Engineer: The target is the ribonuclease VapC from Pseudomonadota, and the binder is a nanobody set against one of its helices and the nearby loops.

The target sequence is: MAYLIDTNVLCEQRKGPSADPGVQRFALRCEEEGDQPQISAISLGEIRYGIEKLRHRGDLPQADGLENWFAEVLFEYQNRVLPVDAEVAQLWGHLRVPHQQDPVDKLIAATAIAHGLTMVTRNVRHFQQAGLDIVNPFSN

The starting nanobody is: QLQLVESGGGLVQAGGSLRLSCTASGSTSAMGWFRQGPGKEREFVAVIFVADGTTYYVDSVKGRFTISRDNAKNTLYLQMNSLKSEDTAVYYCAAHAANTKNVPYWGKGTRVTVSS

Here is the predicted structure of the unmutated complex.
Amino acid sequence: MAYLIDTNVLCEQRKGPSADPGVQRFALRCEEEGDQPQISAISLGEIRYGIEKLRHRGDLPQADGLENWFAEVLFEYQNRVLPVDAEVAQLWGHLRVPHQQDPVDKLIAATAIAHGLTMVTRNVRHFQQAGLDIVNPFSN
Amino acid sequence: QLQLVESGGGLVQAGGSLRLSCTASGSTSAMGWFRQGPGKEREFVAVIFVADGTTYYVDSVKGRFTISRDNAKNTLYLQMNSLKSEDTAVYYCAAHAANTKNVPYWGKGTRVTVSS
């Protein structure tokens, strides 16, 4: 099974042994089955946005911590980051009509659809109108 | 299967310098140094992405450590200057093979001890 994980699942995985047990089980199952989950380039942008917000408000220790983790993500996902290309952008336009809410989530969903990937997210409601396969790995 | 061999670790006094090396058995798309201090989790130190030469450093080493690569030798370097006791750790080389999307390969590590 081929997966695209959203930014929230990726952030939960940062917690390591303290992560949600369902998220840990999903990661273990992927490892056992040889599945290499992919991420959207948009998730990199969301993480960068979070770092820049912390820097703007002067929380430099926390920003530095996220920066270090972000470098690890870039290294880990070196060859597993999916871009927004013309096909993804066209699908995104389709998904935004008639329901315009959550355009960033719909862009990630368009990426999953274009690549035939199962979306892995806690926010199933945000993707219900996208017409894609969805898995919520969280226990809670 | 990519193999990574680190060298250059040792005992050094605070303020001193060391140069770590890591030779890869094949082509890489990204390489980096990670370290694990006593009683600590492994942490990122520095990475270099081969395609564009982009580097990232953890803040605690910026200005003191320099990551570089010799393409002809498939060798990654970490020049460590102005060493501090908190730099004491086992340093691990990690790399992605150029022709695969798999998880990174890891070396066995080289020990750096900084005495005060």
């Amino acid at each position: 099974m081929a997966y695209l994980i959203d930014t929230n699942v990726l952030c939960e995985q940062r917690k390591g042994p303290s992560a949600d047990p369902g998220v840990q089980r999903f990661a273990l199952r992927c490892e056992e089955e040889g599945d290499q989950p992919q991420i959207s380039a948009i998730s990199l942008g969301e993480i960068r946005y979070g770092i820049e917000k912390l820097r703007h408000r002067g929380d430099l220790p926390q920003a530095d911590g996220l920066e270090n983790w972000f470098a690890e993500v870039l290294f880990e996902y070196q060859n597993r980051v999916l871009p927004v290309d013309a096909e993804v952008a066209q699908l995104w336009g389709h998904l935004r009509v008639p329901h315009q809410q959550d355009p960033v989530d719909k862009l990630i969903a368009a990426t999953a659809i274009a690549h035939g990937l199962t979306m892995v997210t806690r926010n199933v409601r945000h993707f219900q109108q996208a017409g894609l396969d969805i898995v919520n790995p969280f226990s809670n | 299967q990519l193999q990574l061999v680190e060298s250059g670790g040792g005992l050094v006094q605070a303020g001193g310098s060391l140069r770590l090396s890591c030779t890869a058995s094949g082509s890489t798309s990204a390489m980096g140094w990670f370290r694990q201090g006593p009683g600590k989790e492994r942490e990122f130190v520095a990475v270099i992405f081969v395609a564009d030469g982009t580097t990232y450093y953890v803040d605690s080493v910026k200005g003191r450590f320099t990551i570089s690569r010799d393409n002809a030798k498939n060798t990654l370097y970490l020049q460590m200057n102005s060493l501090k006791s908190e730099d004491t750790a086992v340093y691990y080389c990690a790399a992605h093979a150029a022709n695969t999307k798999n998880v990174p390969y890891w070396g066995k590590g080289t020990r750096v001890t900084v005495s005060s």

Analyst: Every structure and outcome here is computed, with no binding measurements behind it. Numbering runs sequentially along each chain, without an antibody scheme. Each step mutates the parent, the best nanobody so far.

Engineer: What about Tyr56 to Thr with Thr100 to Leu? Tyr56 rests on target Ala71 and Leu74, and Thr100 makes a backbone hydrogen bond to target Asn79.

Analyst: The pair is predicted to be damaging, and no reliable pose emerges. Losing the ring may cost packing, but either mutation could be responsible.

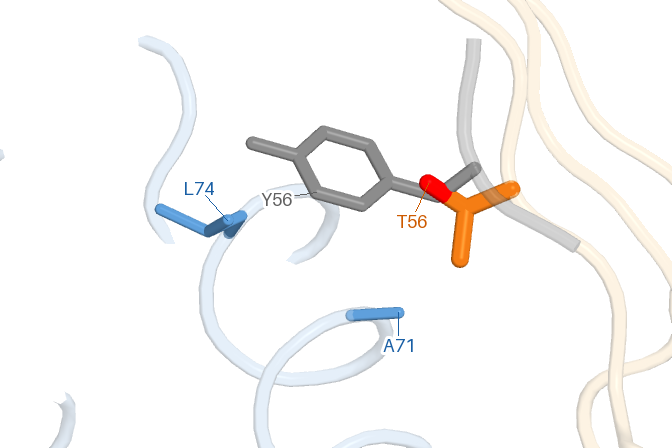
Tyr56 to Thr is shown near target Ala71 and Leu74, with the old side chain gray, the new one orange and target residues blue. In every panel, a dashed line is a polar contact in that particular model; the text goes by what most predictions agree on, which may be fewer bonds.

Engineer: And Lys101 to Tyr? The lysine lies against target Asn79.

Analyst: It underperforms in silico and cannot be placed with confidence. A rigid ring may fit poorly where a flexible, charged chain sits.

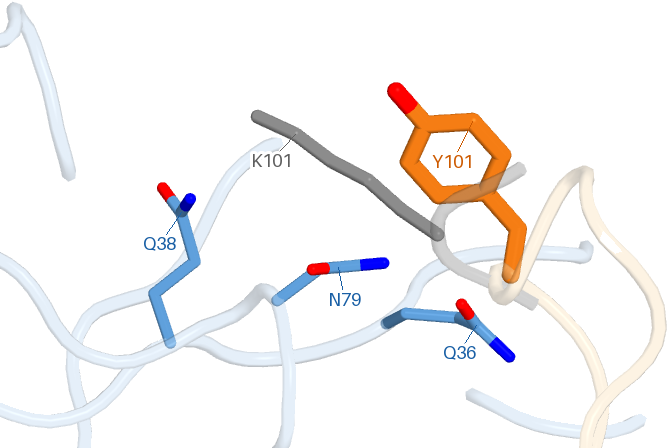
Lys101 to Tyr is shown with target Gln36, Gln38 and Asn79.

Engineer: Ser29 only grazes target Gln78 and Asn79. What does Ser29 to Gly do?

Analyst: Predicted affinity decreases, and the pose is uncertain. Glycine removes the hydroxyl and may loosen the binder's loop.

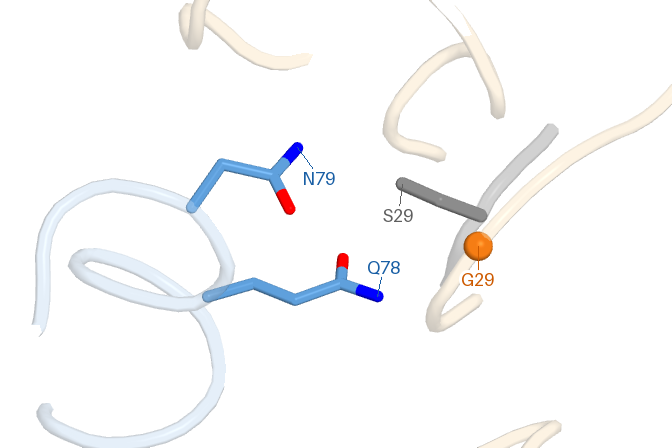
Ser29 to Gly appears beside target Gln78 and Asn79.

Engineer: How about Phe49 to Tyr? That ring presses against target Leu74, Phe75 and Gln78.

Analyst: This is predicted to weaken binding. No dependable pose shows why, though the added hydroxyl may be hard to bury.

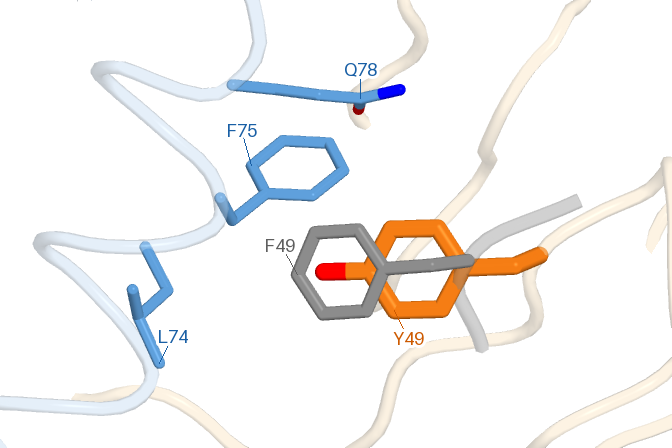
Phe49 to Tyr is shown with target Leu74, Phe75 and Gln78.

Engineer: Take Val103 to Leu with Pro104 to Asn. Val103 brushes target Gln36 and Glu76, while Pro104 sits on target Phe75.

Analyst: That is a predicted loss, with the placement unresolved. Proline's packing and rigidity may be missed, but the step does not separate the mutations.

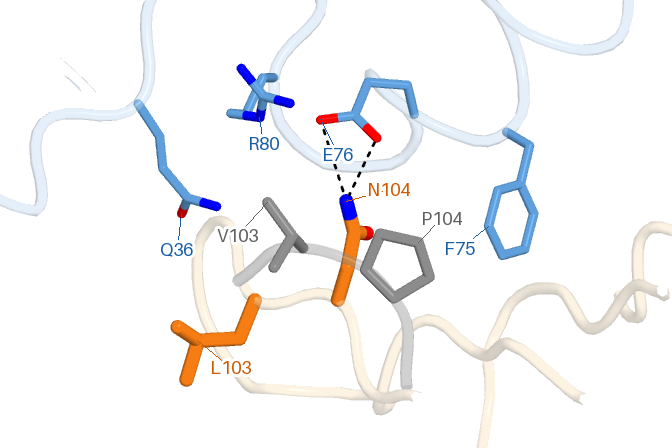
Pro104 to Asn and Val103 to Leu appear with target Gln36, Phe75, Glu76 and Arg80.

Engineer: And Ala95 to Tyr, where the alanine just reaches target Phe75?

Analyst: The variant underperforms in silico. It has no trustworthy pose, so contacts offer no explanation.

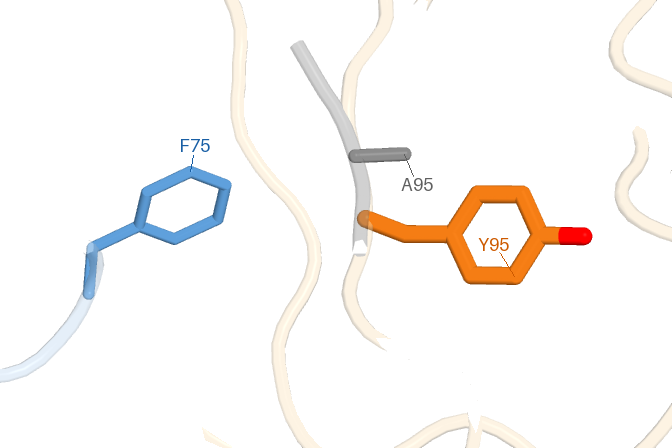
Ala95 to Tyr is shown near target Phe75.

Engineer: What about His96 to Tyr? The histidine lies against target Phe75 and Gln78 and hydrogen-bonds to the Phe75 backbone.

Analyst: It is predicted to be damaging, so the starting design remains the parent. The pose is unclear, but tyrosine may be too long to preserve that bond.

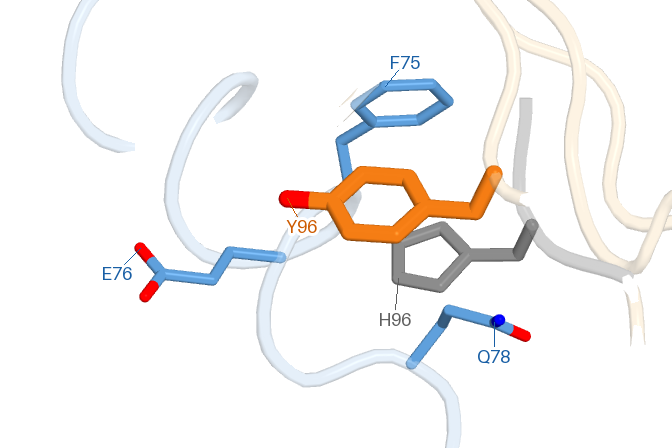
His96 to Tyr appears with target Phe75, Glu76 and Gln78.

Engineer: Next is Ser29 to Thr with Val103 to Ala. Both old residues make faint contacts, Ser29 with target Gln78 and Asn79, and Val103 with target Gln36 and Glu76.

Analyst: The pair outperforms the parent in silico, and both mutations carry forward. Thr29 nestles against target Gln78, while Ala103 only skims target Gln36. Threonine's extra methyl may improve the fit, though neither mutation can take sole credit.

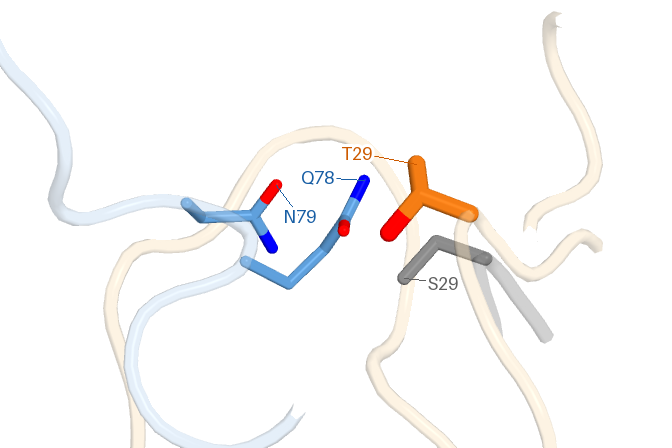
Ser29 to Thr is shown beside target Gln78 and Asn79.

Engineer: And His96 to Asn, replacing the ring that contacts target Phe75 and Gln78 and bonds to the Phe75 backbone?

Analyst: Predicted affinity increases, and this becomes the parent. Asn96 keeps the backbone bond and trades ring packing for a hydrogen bond to target Gln78. Binder Thr29 switches from packing against that glutamine to bonding with it through backbone and side chain, and Pro104 gains contact with target Glu76. Binder Ala30 loses its contact with target Gln78, and Lys101 a hydrogen bond to target Gln38. The compact amide probably allows a better polar network.

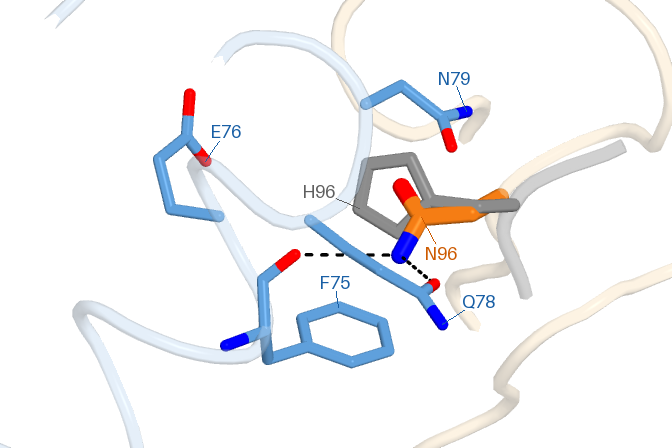
His96 to Asn appears with target Phe75, Glu76, Gln78 and Asn79.

Engineer: What of Val47 to Arg with Pro104 to Val? Both old residues contact target Phe75, and the proline also meets target Glu76.

Analyst: The predicted loss is large, and no credible pose remains. A charge in this hydrophobic cluster could be costly, as could losing the proline.

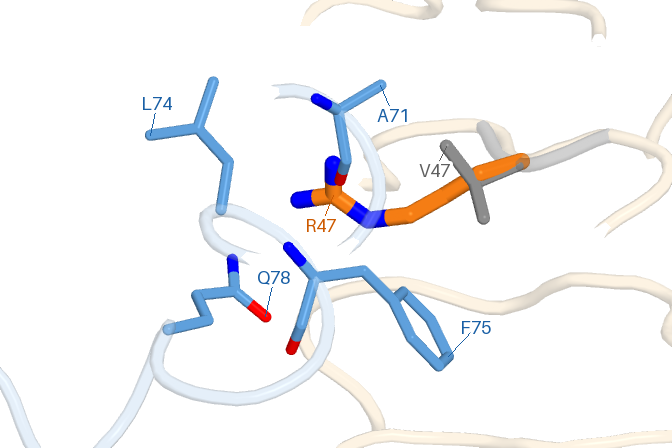
Val47 to Arg is laid onto the parent's pose, with target Ala71, Leu74, Phe75 and Gln78.

Engineer: Ala97 makes a backbone hydrogen bond to target Asn79. How does Ala97 to Asp fare?

Analyst: It is predicted to be advantageous and joins the parent. Asp97 makes the same backbone bond, so the contacts do not explain the gain.

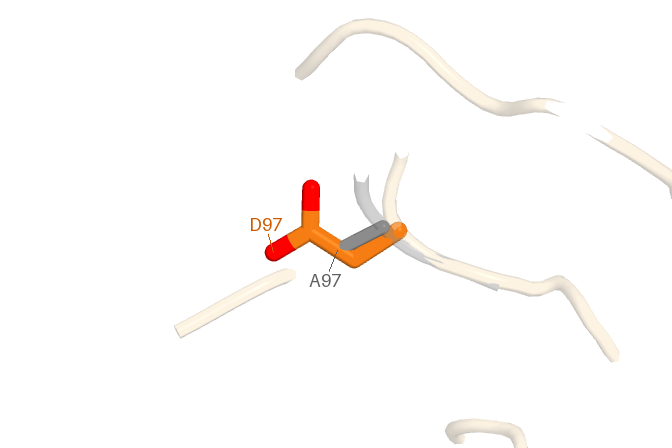
Ala97 to Asp is shown with no target residue close enough to draw.

Engineer: And Gly32 to Val? The glycine has only marginal contact with target Phe75.

Analyst: Predicted affinity decreases sharply, with no reliable placement. A branched side chain may crowd the space that receives the target's ring.

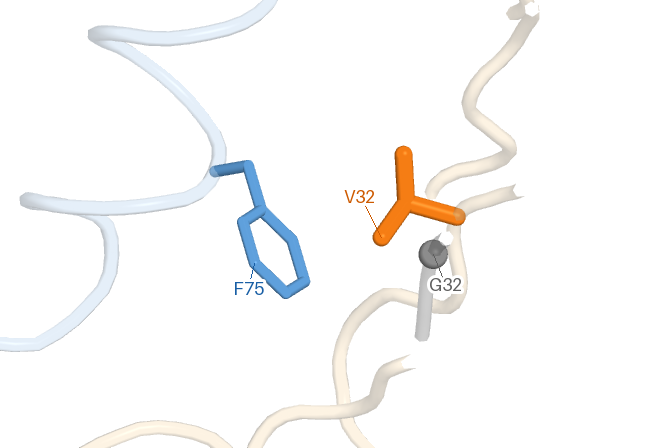
Gly32 to Val appears near target Phe75.

Engineer: What about Phe49 to Arg, replacing the ring against target Leu74, Phe75 and Gln78?

Analyst: It is predicted to weaken binding greatly, and the pose is unresolved. Since tyrosine also underperforms, this position seems to prefer a wholly nonpolar side chain.

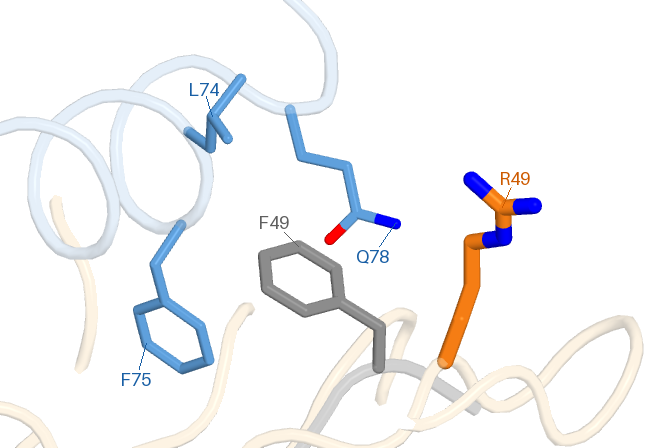
Phe49 to Arg is shown with target Leu74, Phe75 and Gln78.

Engineer: Consider Thr29 to Asp with Asn102 to Asp. Thr29 hydrogen-bonds to target Gln78, and Asn102 lightly touches target Gln36, Asn79 and Arg80.

Analyst: They underperform badly in silico and give no convincing pose. Added negative charge may disturb the bonding or repel the target's acidic residues, but the individual effects are unknown.

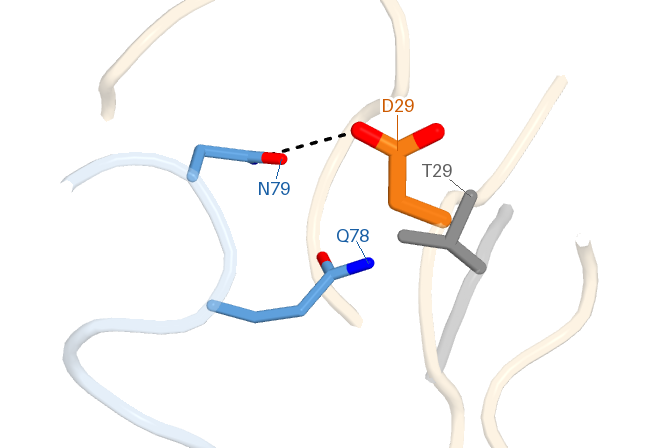
Thr29 to Asp appears beside target Gln78 and Asn79.

Engineer: And Ala95 to Phe with Ala103 to Arg? Ala95 grazes target Phe75, while Ala103 now lies against target Gln36 and makes a backbone hydrogen bond to it.

Analyst: The pair is predicted to be severely damaging. Arg103 exchanges those contacts for salt bridges with target Glu31 and Glu76, Phe95 still scarcely reaches target Phe75, and binder Glu41 loses contact with target Pro17. Since tyrosine alone at 95 also underperforms, bulk there may be the problem, though arginine could contribute.

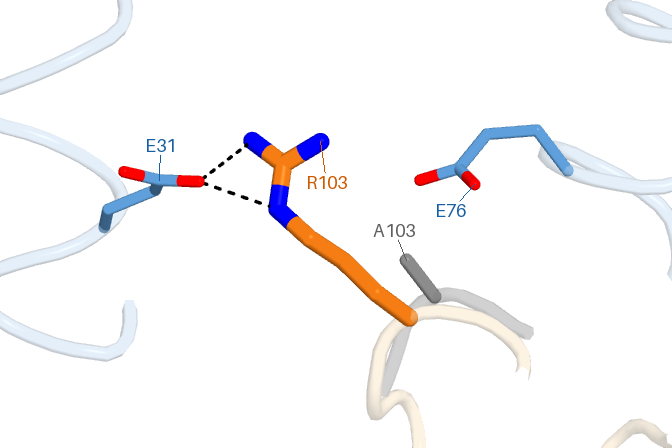
Ala103 to Arg is shown with target Glu31 and Glu76, the parent laid onto the variant's pose.

Engineer: Which design ranks highest overall?

Analyst: The one carrying Ser29 to Thr, His96 to Asn, Ala97 to Asp and Val103 to Ala. It far outperforms the start in silico, with moderate confidence in its predicted interface.

Its sequence is: QLQLVESGGGLVQAGGSLRLSCTASGSTTAMGWFRQGPGKEREFVAVIFVADGTTYYVDSVKGRFTISRDNAKNTLYLQMNSLKSEDTAVYYCAANDANTKNAPYWGKGTRVTVSS

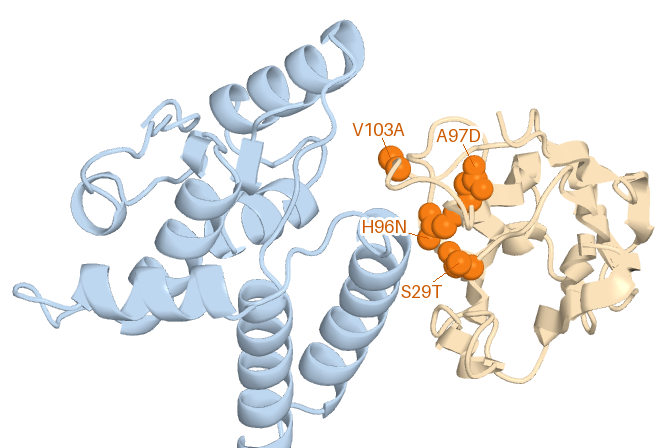
The final complex shows the target in pale blue and the binder in pale orange, with side chains that differ from the start as orange spheres.

Engineer: So what does this target want from a binder?

Analyst: The predictions favor a hydrophobic cradle for target Phe75, formed by binder Ala30, Phe34, Val47, Phe49, Ala94 and Pro104, with aromatic Phe44 and Tyr56 further along the target's helix. Beside it, they favor small, neutral hydrogen-bonding side chains, Thr29 and Asn96, facing target Gln78. Binder Asp97 and Thr100 hold target Asn79 through backbone bonds, with Lys101 alongside, and small Ala103 meets target Gln36.

They disfavor bulk at binder positions 32 and 95, tyrosine at 96 or 101, glycine at 29, and a hydroxyl or positive charge at 49. Arginine at 47, aspartates at 29 and 102, and replacing Tyr56 or Pro104 also look risky, though that evidence comes only from paired mutations.